# Designing a minibinder against the mercuric resistance operon regulatory protein

The surface this binder covers on the bacterial mercuric resistance operon regulatory protein is mostly helical and rich in charge. A tyrosine sits among arginines and a glutamate on one helix, while a neighboring patch presents another arginine and a short loop.

Target sequence: MNIQIGEFAKRTACPIQTIRYYEREGLLPPPDRSSGNFRLYSERHIERLQFILHCRSLDMPLNDVRTLLRYRERPDEDCGAVNTLLDKHIEEVERRIEALGVLKHHLCALRETCSDGRAAEACGILQGLSEGSGTCTGDGTHR

Starting binder, 64 residues: SRLEEYLDEAERLRYMIANTGSAARREEAEEELGVAQVAIESPVRDVDDPEDKEEALRRVRERQ

Structure prediction before any mutation:
């Protein structure tokens, strides 16, 4: 089964320009050409692109995807390097989760500043959103 | 670097799109520019080394 790039993109939900980028980077083998010089993609291209897209959905760098593709095509090689690569990626994802946790903590702390007896106009969040200092109009007990 | 190659290519393609009188050549250049733009948007995320990542980000900002 051979399909043109438009159908290939549709079946894989991958933009044509992204498919062509992966071809240029050597992640996809070059397609055959029709008599009209259109790119023709096989089932092997579909399976390979789906693997690439899955790795990218896990936010893996393209160089790591390249490494995984190499081991996928050499099933007799030791998987130790694959395990190491995945462990490093997990560590990077863990660092991102930690950073988002810090961000969440800061937002929660900001939110709590306004919940403990401050008038809405004196709340730092509301003052920041209004782009200037407001006047305290509520119960004002904070001051 | 690979990023700089795509940035140079994008600049060349933009010049060609603006200056060619051939609709066919313009269309081909626009398609290639789209590919280069995907590559430019990707390399920042694909750098494994934090120092290389910071360098890549700096280069993208400079080549604006």
């Amino acid at each position: 089964m051979n399909i043109q790039i438009g159908e290939f993109a549709k079946r894989t939900a991958c933009p044509i320009q992204t498919i062509r980028y992966y071809e240029r980077e050597g992640l996809l083998p070059p397609p055959d050409r029709s008599s009209g010089n259109f790119r023709l993609y096989s089932e092997r291209h579909i399976e390979r692109l789906q693997f690439i897209l899955h790795c990218r959905s896990l936010d893996m760098p393209l160089n790591d995807v390249r490494t995984l593709l190499r081991y996928r095509e050499r099933p007799d090689e030791d998987c130790g390097a694959v395990n190491t690569l995945l462990d490093k990626h997990i560590e990077e994802v863990e660092r991102r989760i930690e950073a988002l946790g810090v961000l969440k903590h800061h937002l929660c702390a900001l939110r709590e500043t306004c919940s403990d007896g401050r008038a809405a106009e004196a709340c730092g969040i509301l003052q920041g959103l209004s782009e200037g200092s407001g006047t305290c109009t509520g119960d004002g007990t904070h001051r | 670097s690979r990023l700089e190659e795509y940035l140079d290519e994008a600049e060349r393609l933009r010049y060609m799109i603006a200056n060619t009188g051939s609709a066919a050549r313009r269309e081909e250049a626009e398609e290639e520019l789209g590919v280069a733009q995907v590559a430019i948007e990707s390399p920042v995320r694909d750098v494994d080394d934090p120092e290389d990542k910071e360098e890549a980000l700096r280069r993208v900002r400079e080549r604006q």

Binder helix 1 meets target Y21, R24 and E25. Helix 2 runs across target Q17, R20 and Y21, then reaches R56, D59, P61 and L62.

None of these binders has been made or tested, and both their structures and their binding outcomes are computed. Each mutant is compared with the parent sequence, meaning the best design up to that point.

## 1. R45->D

Would R45->D be likely to compromise the binder's hold on the target?

Prediction: Yes, the hold probably loosens.

Binder R45, on helix 2, forms a salt bridge with target D59 but also lies near the positive R56. Aspartate reverses both charge relationships. The mutant cannot be placed reliably on the target, so repulsion from D59 is only a possible explanation. R45 stays.

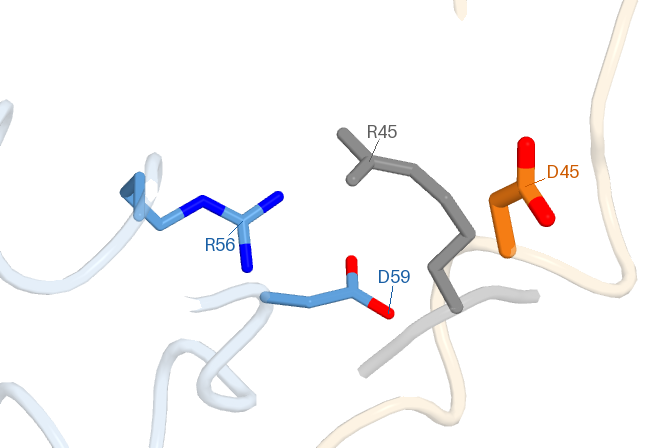
R45->D overlaid on the parent's pose, with the old side chain in gray, the new one in orange, and target R56 and D59 in blue. In every panel, a dashed line is a polar contact in that particular model; the description keeps to bonds found in a majority of the models.

## 2. A29->L

Is A29->L likely to make the binder stickier toward the target?

Prediction: Yes, much stickier.

Neither alanine nor leucine at this helix 2 position keeps up a contact with the target. The differences appear farther along the binder: S42 gains a hydrogen bond to target R56, R45 settles against R56 and bonds to its backbone, and D46 stops packing against target L62. Leucine may steady the helix or adjust how it sits, though the contacts do not establish this. The mutant becomes the parent sequence.

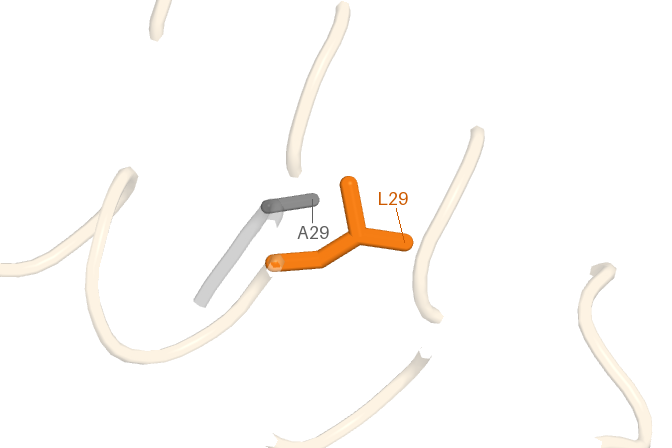
A29->L, with no target residue near enough to be drawn.

## 3. R45->Y

If the binder carried R45->Y, would its binding get stronger?

Prediction: No, it would weaken sharply.

Tyrosine gives up arginine's salt bridge to target D59 and its hydrogen bond to the R56 backbone, and only grazes R56 and P61. Binder S42 also loses its contacts with target Y21 and R56, and binder D46 comes away from P61. This wider loosening may explain the size of the drop. The parent keeps R45.

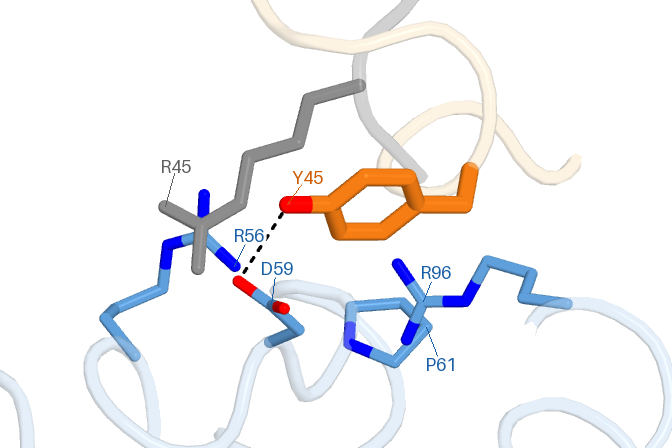
R45->Y, with the parent overlaid on the mutant's pose beside target R56, D59, P61 and R96.

## 4. D48->R

So if we introduce D48->R, does binding go down?

Prediction: No, it goes up.

D48, in a binder loop, puts a negative charge near target E92. Arginine removes that mismatch and rests against target P61 and E92, which seems to outweigh its closeness to the positive R96. R48 joins L29 in the parent sequence.

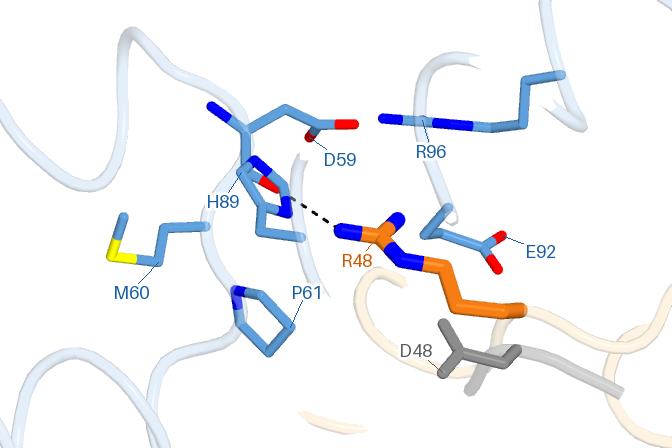
D48->R among target D59, M60, P61, H89, E92 and R96.

## 5. V35->S

Does V35->S improve recognition of the target?

Prediction: No, recognition gets much worse.

Binder V35 sits midway along helix 2, nestled against target Q17, R20 and Y21. Even polar and charged residues have carbon surfaces that a valine can cover. Serine is smaller and polar, so it probably fills this space poorly, and no dependable bound arrangement emerges. V35 is retained.

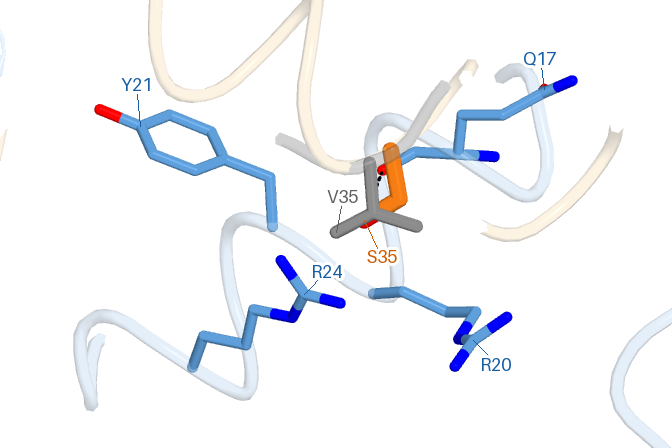
V35->S facing target Q17, R20, Y21 and R24.

## 6. E9->R

What is the binding outcome of E9->R?

Prediction: A reduction.

On binder helix 1, E9 forms a salt bridge with target R24. The substitution puts positive charge beside positive charge, and binder Y6 loses its packing against R24 as well. Trading attraction for repulsion is the likely cost, and E9 stays.

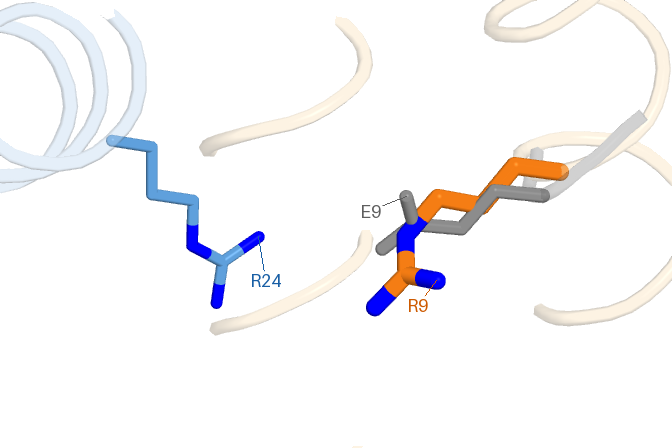
E9->R next to target R24.

## 7. R45->H

Would R45->H be likely to loosen the binder's hold?

Prediction: Unlikely; the hold probably stays about the same.

Histidine only brushes target R56 and D59, without arginine's salt bridge or backbone hydrogen bond. Being mostly neutral, it may compensate by easing repulsion from R56. Neutrality cannot be the whole story, since tyrosine fares badly, but histidine is smaller and leaves neighboring contacts intact. The parent is unchanged.

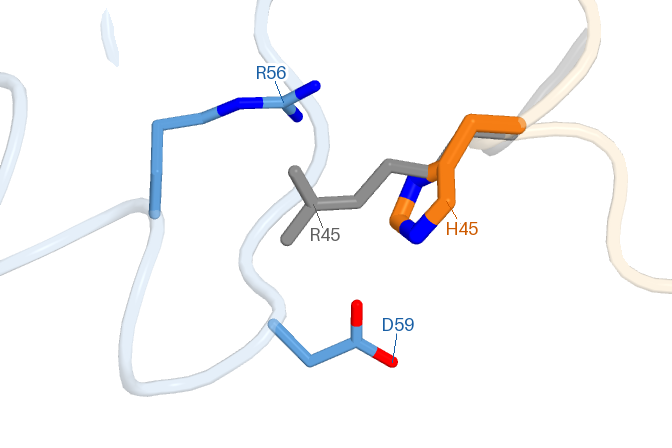
R45->H beside target R56 and D59.

## 8. D46->E

Is D46->E likely to make the binder stickier?

Prediction: No, probably less sticky.

At the end of binder helix 2, D46 pairs with target R56, lies against P61 and hydrogen-bonds to the L62 backbone. Glutamate preserves all of this, but binder R45 loses its links to target D59 and the R56 backbone. Fitting in the extra methylene apparently disturbs the neighbor, so D46 remains.

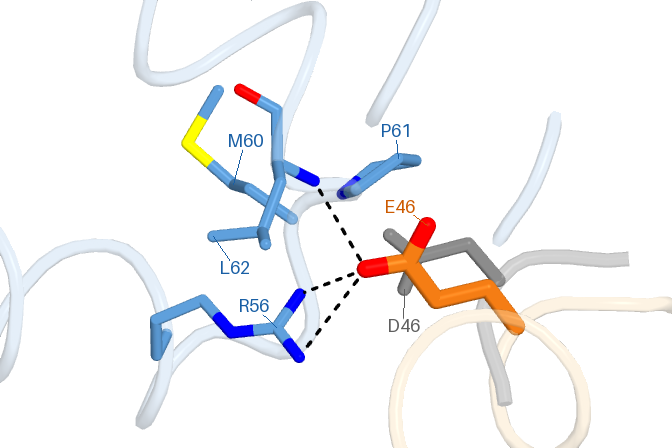
D46->E with target R56, M60, P61 and L62.

## 9. R48->E

If the binder carried R48->E, would it bind more strongly?

Prediction: No, binding would weaken instead.

Glutamate still touches target E92, but it loses the contact with P61 and brings negative charge back beside E92. Like the starting aspartate, it ranks below arginine, suggesting that an acid is a poor match for this spot. R48 stays.

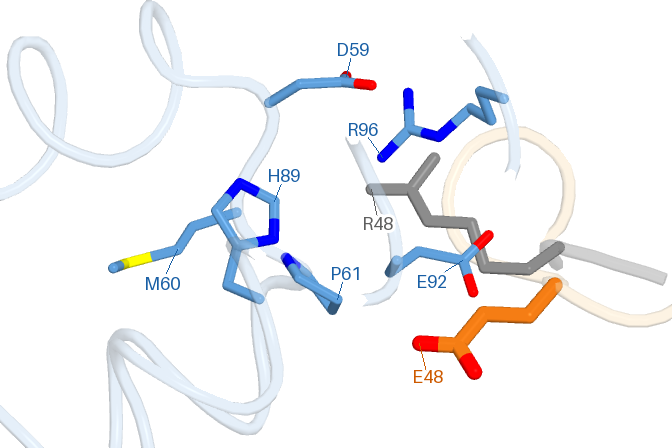
R48->E near target D59, P61, E92 and R96.

## 10. E31->T

So if we introduce E31->T, does binding drop?

Prediction: Yes, steeply.

In the parent, E31 on helix 2 makes only glancing contact with target Q17 and R20, and threonine just skims R20. Losing a negative charge near that arginine could matter, as could threonine's weaker tendency to form helices. The contacts alone do not explain so large an effect. E31 is kept.

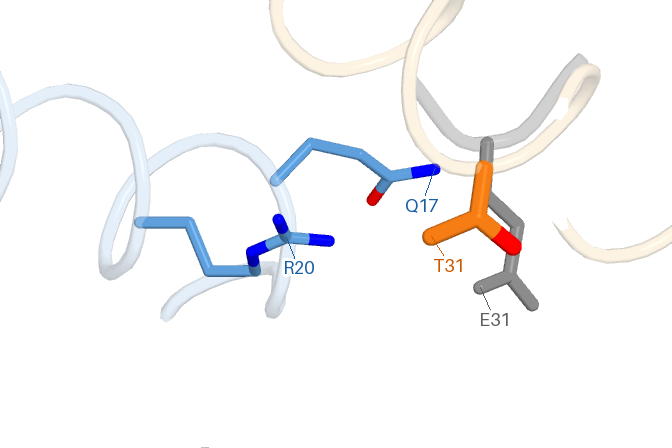
E31->T opposite target Q17 and R20.

## 11. V35->I

Does V35->I confer better recognition of the target?

Prediction: No, recognition is essentially unaffected.

Isoleucine keeps valine's packing against target Q17, R20 and Y21 and extends it to R24. Meanwhile, binder Y6 and E9 lose their own contacts with R24. The gain and the losses may cancel, and the parent keeps valine.

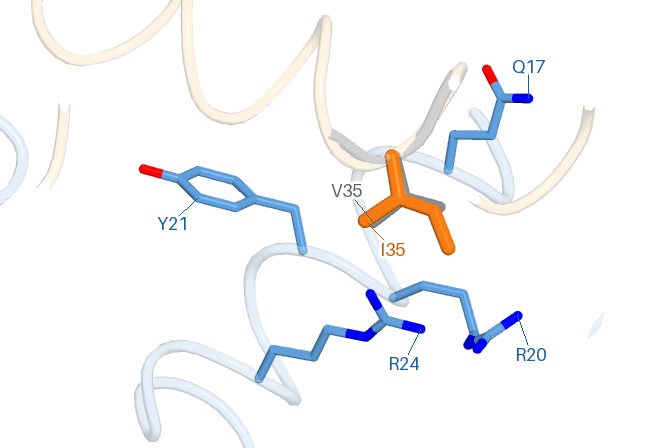
V35->I facing target Q17, R20, Y21 and R24.

## 12. A39->R

What does A39->R do to binding?

Prediction: It brings a large reduction.

Binder A39, a turn beyond V35, sets its methyl group against target Y21. A long, charged arginine probably cannot fit where the helix comes so close to the ring. With no trustworthy placement for the mutant, that crowding remains an inference. A39 stays.

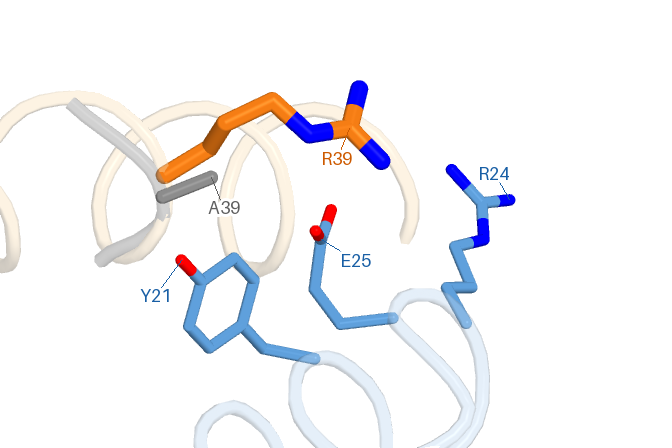
A39->R beside target Y21, R24 and E25.

## 13. R48->Y

Would R48->Y be likely to compromise the binder's grip?

Prediction: Yes, the grip probably weakens.

Tyrosine lies against target E92, R95 and R96 and hydrogen-bonds to the R96 backbone, but gives up arginine's contact with P61. The new contacts look reasonable and do not clearly account for the decline, a reminder that touching more of the target need not help. R48 is retained.

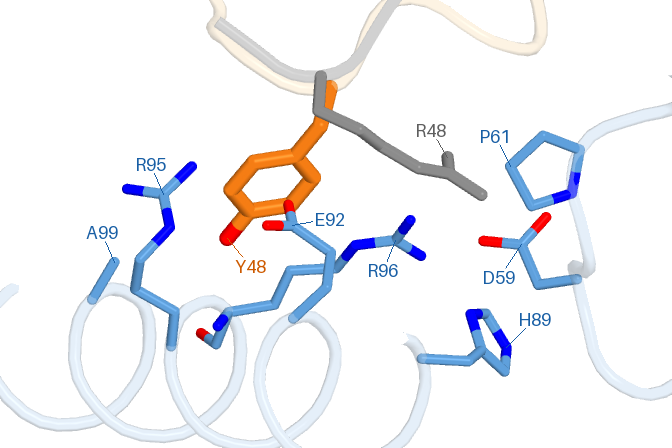
R48->Y among target P61, E92, R95, R96 and their neighbors.

## 14. V35->A

Is V35->A likely to give a stickier binder?

Prediction: No, a far less sticky one.

Alanine is nonpolar and suits a helix, but lacks the branches with which valine meets target Q17, R20 and Y21. As with serine, the bound arrangement is uncertain. Since isoleucine is tolerated, the position appears to need enough nonpolar bulk. V35 stays.

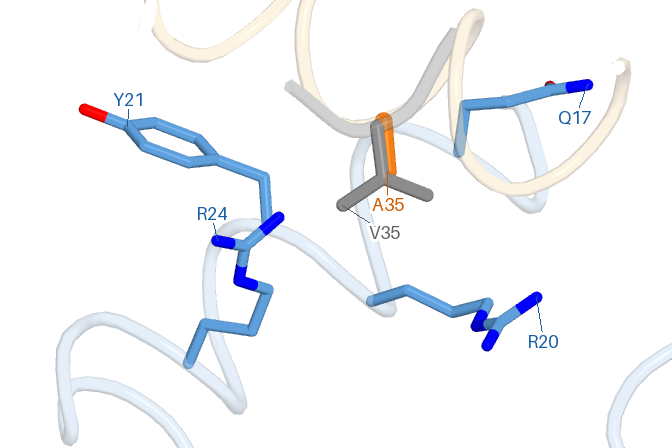
V35->A facing target Q17, R20, Y21 and R24.

## 15. D46->P

If the binder carried D46->P, would binding strengthen?

Prediction: No, it would become much weaker.

Proline has no carboxylate to pair with target R56 or accept a hydrogen bond from the L62 backbone, and its ring may distort the end of helix 2. The mutant has no reliable modelled position on the target, so these causes cannot be separated. D46 is kept.

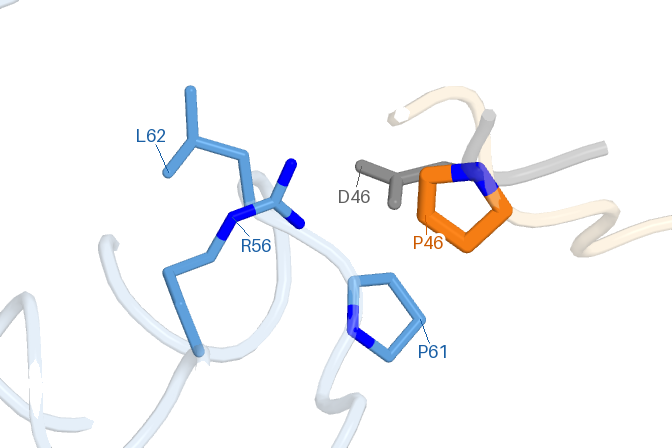
P46 from the D46->P mutant overlaid on the parent's pose, with target R56, P61 and L62.

## 16. P43->I

So if we introduce P43->I, does binding go down?

Prediction: No, it rises.

Proline and isoleucine both make only light contact with target Y21 from this spot late in helix 2. Elsewhere, binder Y6 gains packing against Y21, V38 against target T18, and S42 adds a hydrogen bond to Y21. Replacing proline may let the helix seat better, though that is only one possible reading. I43 enters the parent sequence alongside L29 and R48.

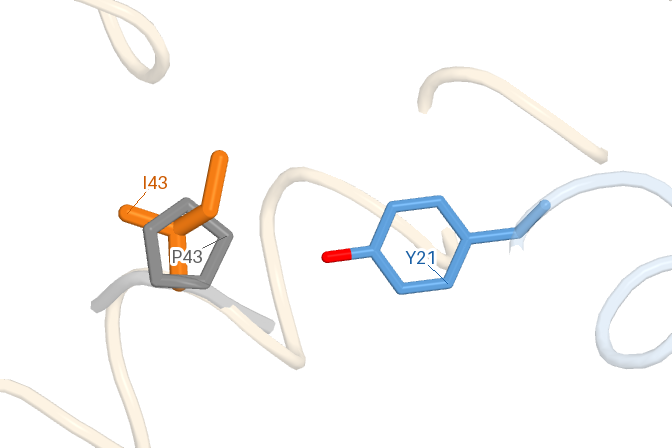
P43->I near target Y21.

## 17. I43->V

Does I43->V improve recognition of the target?

Prediction: No, recognition stays about level.

Valine is a carbon shorter and, like isoleucine, only grazes target Y21. That extra carbon seems to contribute little to the interface. The parent keeps I43.

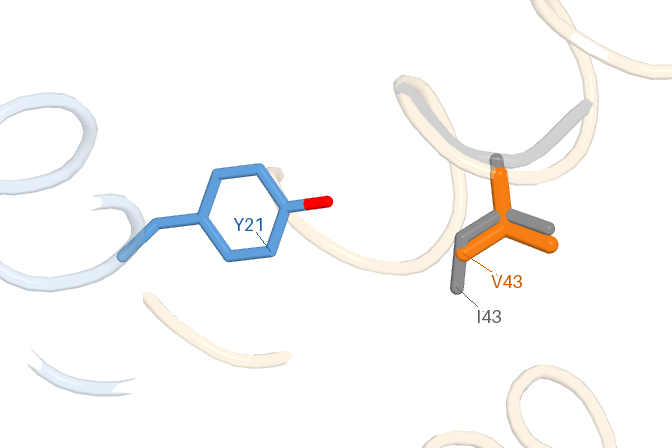
I43->V near target Y21.

## 18. R48->N

What is the binding outcome of R48->N?

Prediction: No meaningful shift.

In the current parent, R48 forms a salt bridge with target D59, bonds to its backbone and rests against E92, while staying close to the positive R96. Asparagine loses the D59 contacts, keeps E92, and replaces the repulsion from R96 with a hydrogen bond. The trade appears even, and R48 stays.

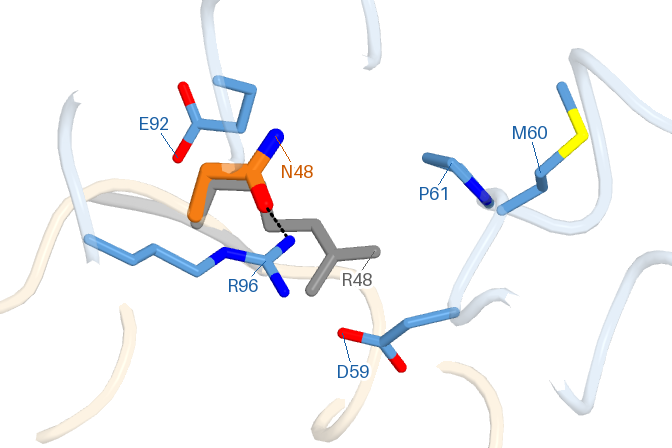
R48->N with target D59, M60, P61, E92 and R96.

## 19. I43->T

Would I43->T be likely to compromise the binder's hold?

Prediction: Unlikely; the hold probably changes little.

Threonine brushes target Y21 just as isoleucine does, although binder Y6 loses its packing against that ring. Isoleucine, valine and threonine perform alike, which fits the idea that removing proline matters more than adding hydrophobic surface. The parent keeps I43.

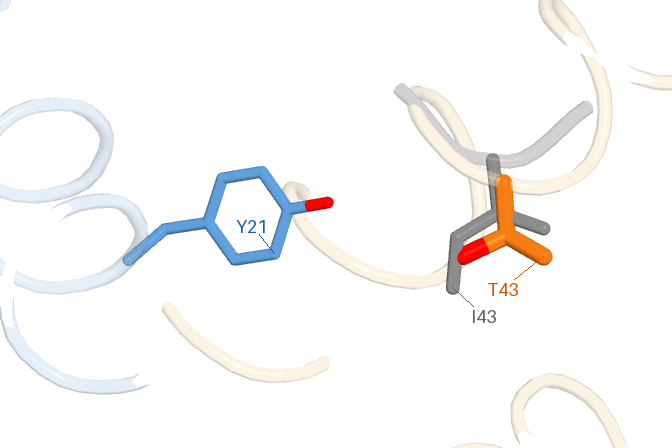
I43->T near target Y21.

## What this target wants from a binder

The best design in the series carries A29->L/P43->I/D48->R. It is predicted to bind far better than the start, with a confidently modelled interface.

Final sequence: SRLEEYLDEAERLRYMIANTGSAARREELEEELGVAQVAIESIVRDVRDPEDKEEALRRVRERQ

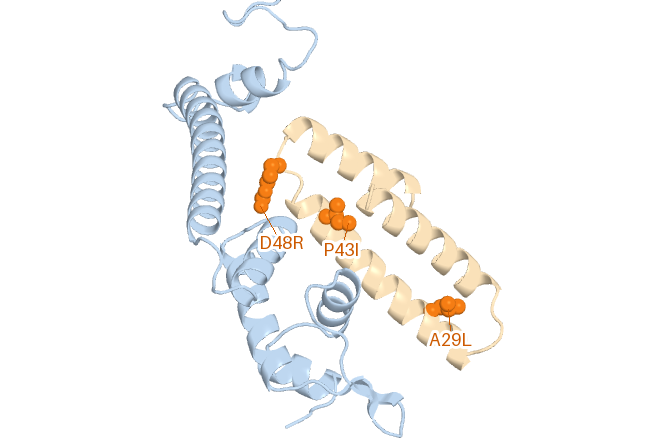
The final complex, with the target in pale blue, the binder in pale orange, and side chains that differ from the start as orange spheres.

Around target Y21, the predictions favor a close nonpolar fit: valine or isoleucine at binder position 35 and a small alanine at 39, supported by Y6, V38 and S42. Complementary charges border this patch, with binder R2 meeting target E25, E9 meeting R24, and E31 and E32 meeting R20.

At target R56 and the adjoining loop, they favor a short aspartate at binder position 46, with arginine or histidine at 45. Binder position 48, facing target E92, does best with arginine or asparagine. Residues with little direct contact matter too: leucine is preferred at 29, and isoleucine, valine or threonine at 43.

The predictions argue against shrinking binder V35, putting arginine at 9 or 39, swapping E31 for threonine, or lengthening D46. They also disfavor acids and tyrosine at 45 and 48, and proline at 43 and 46.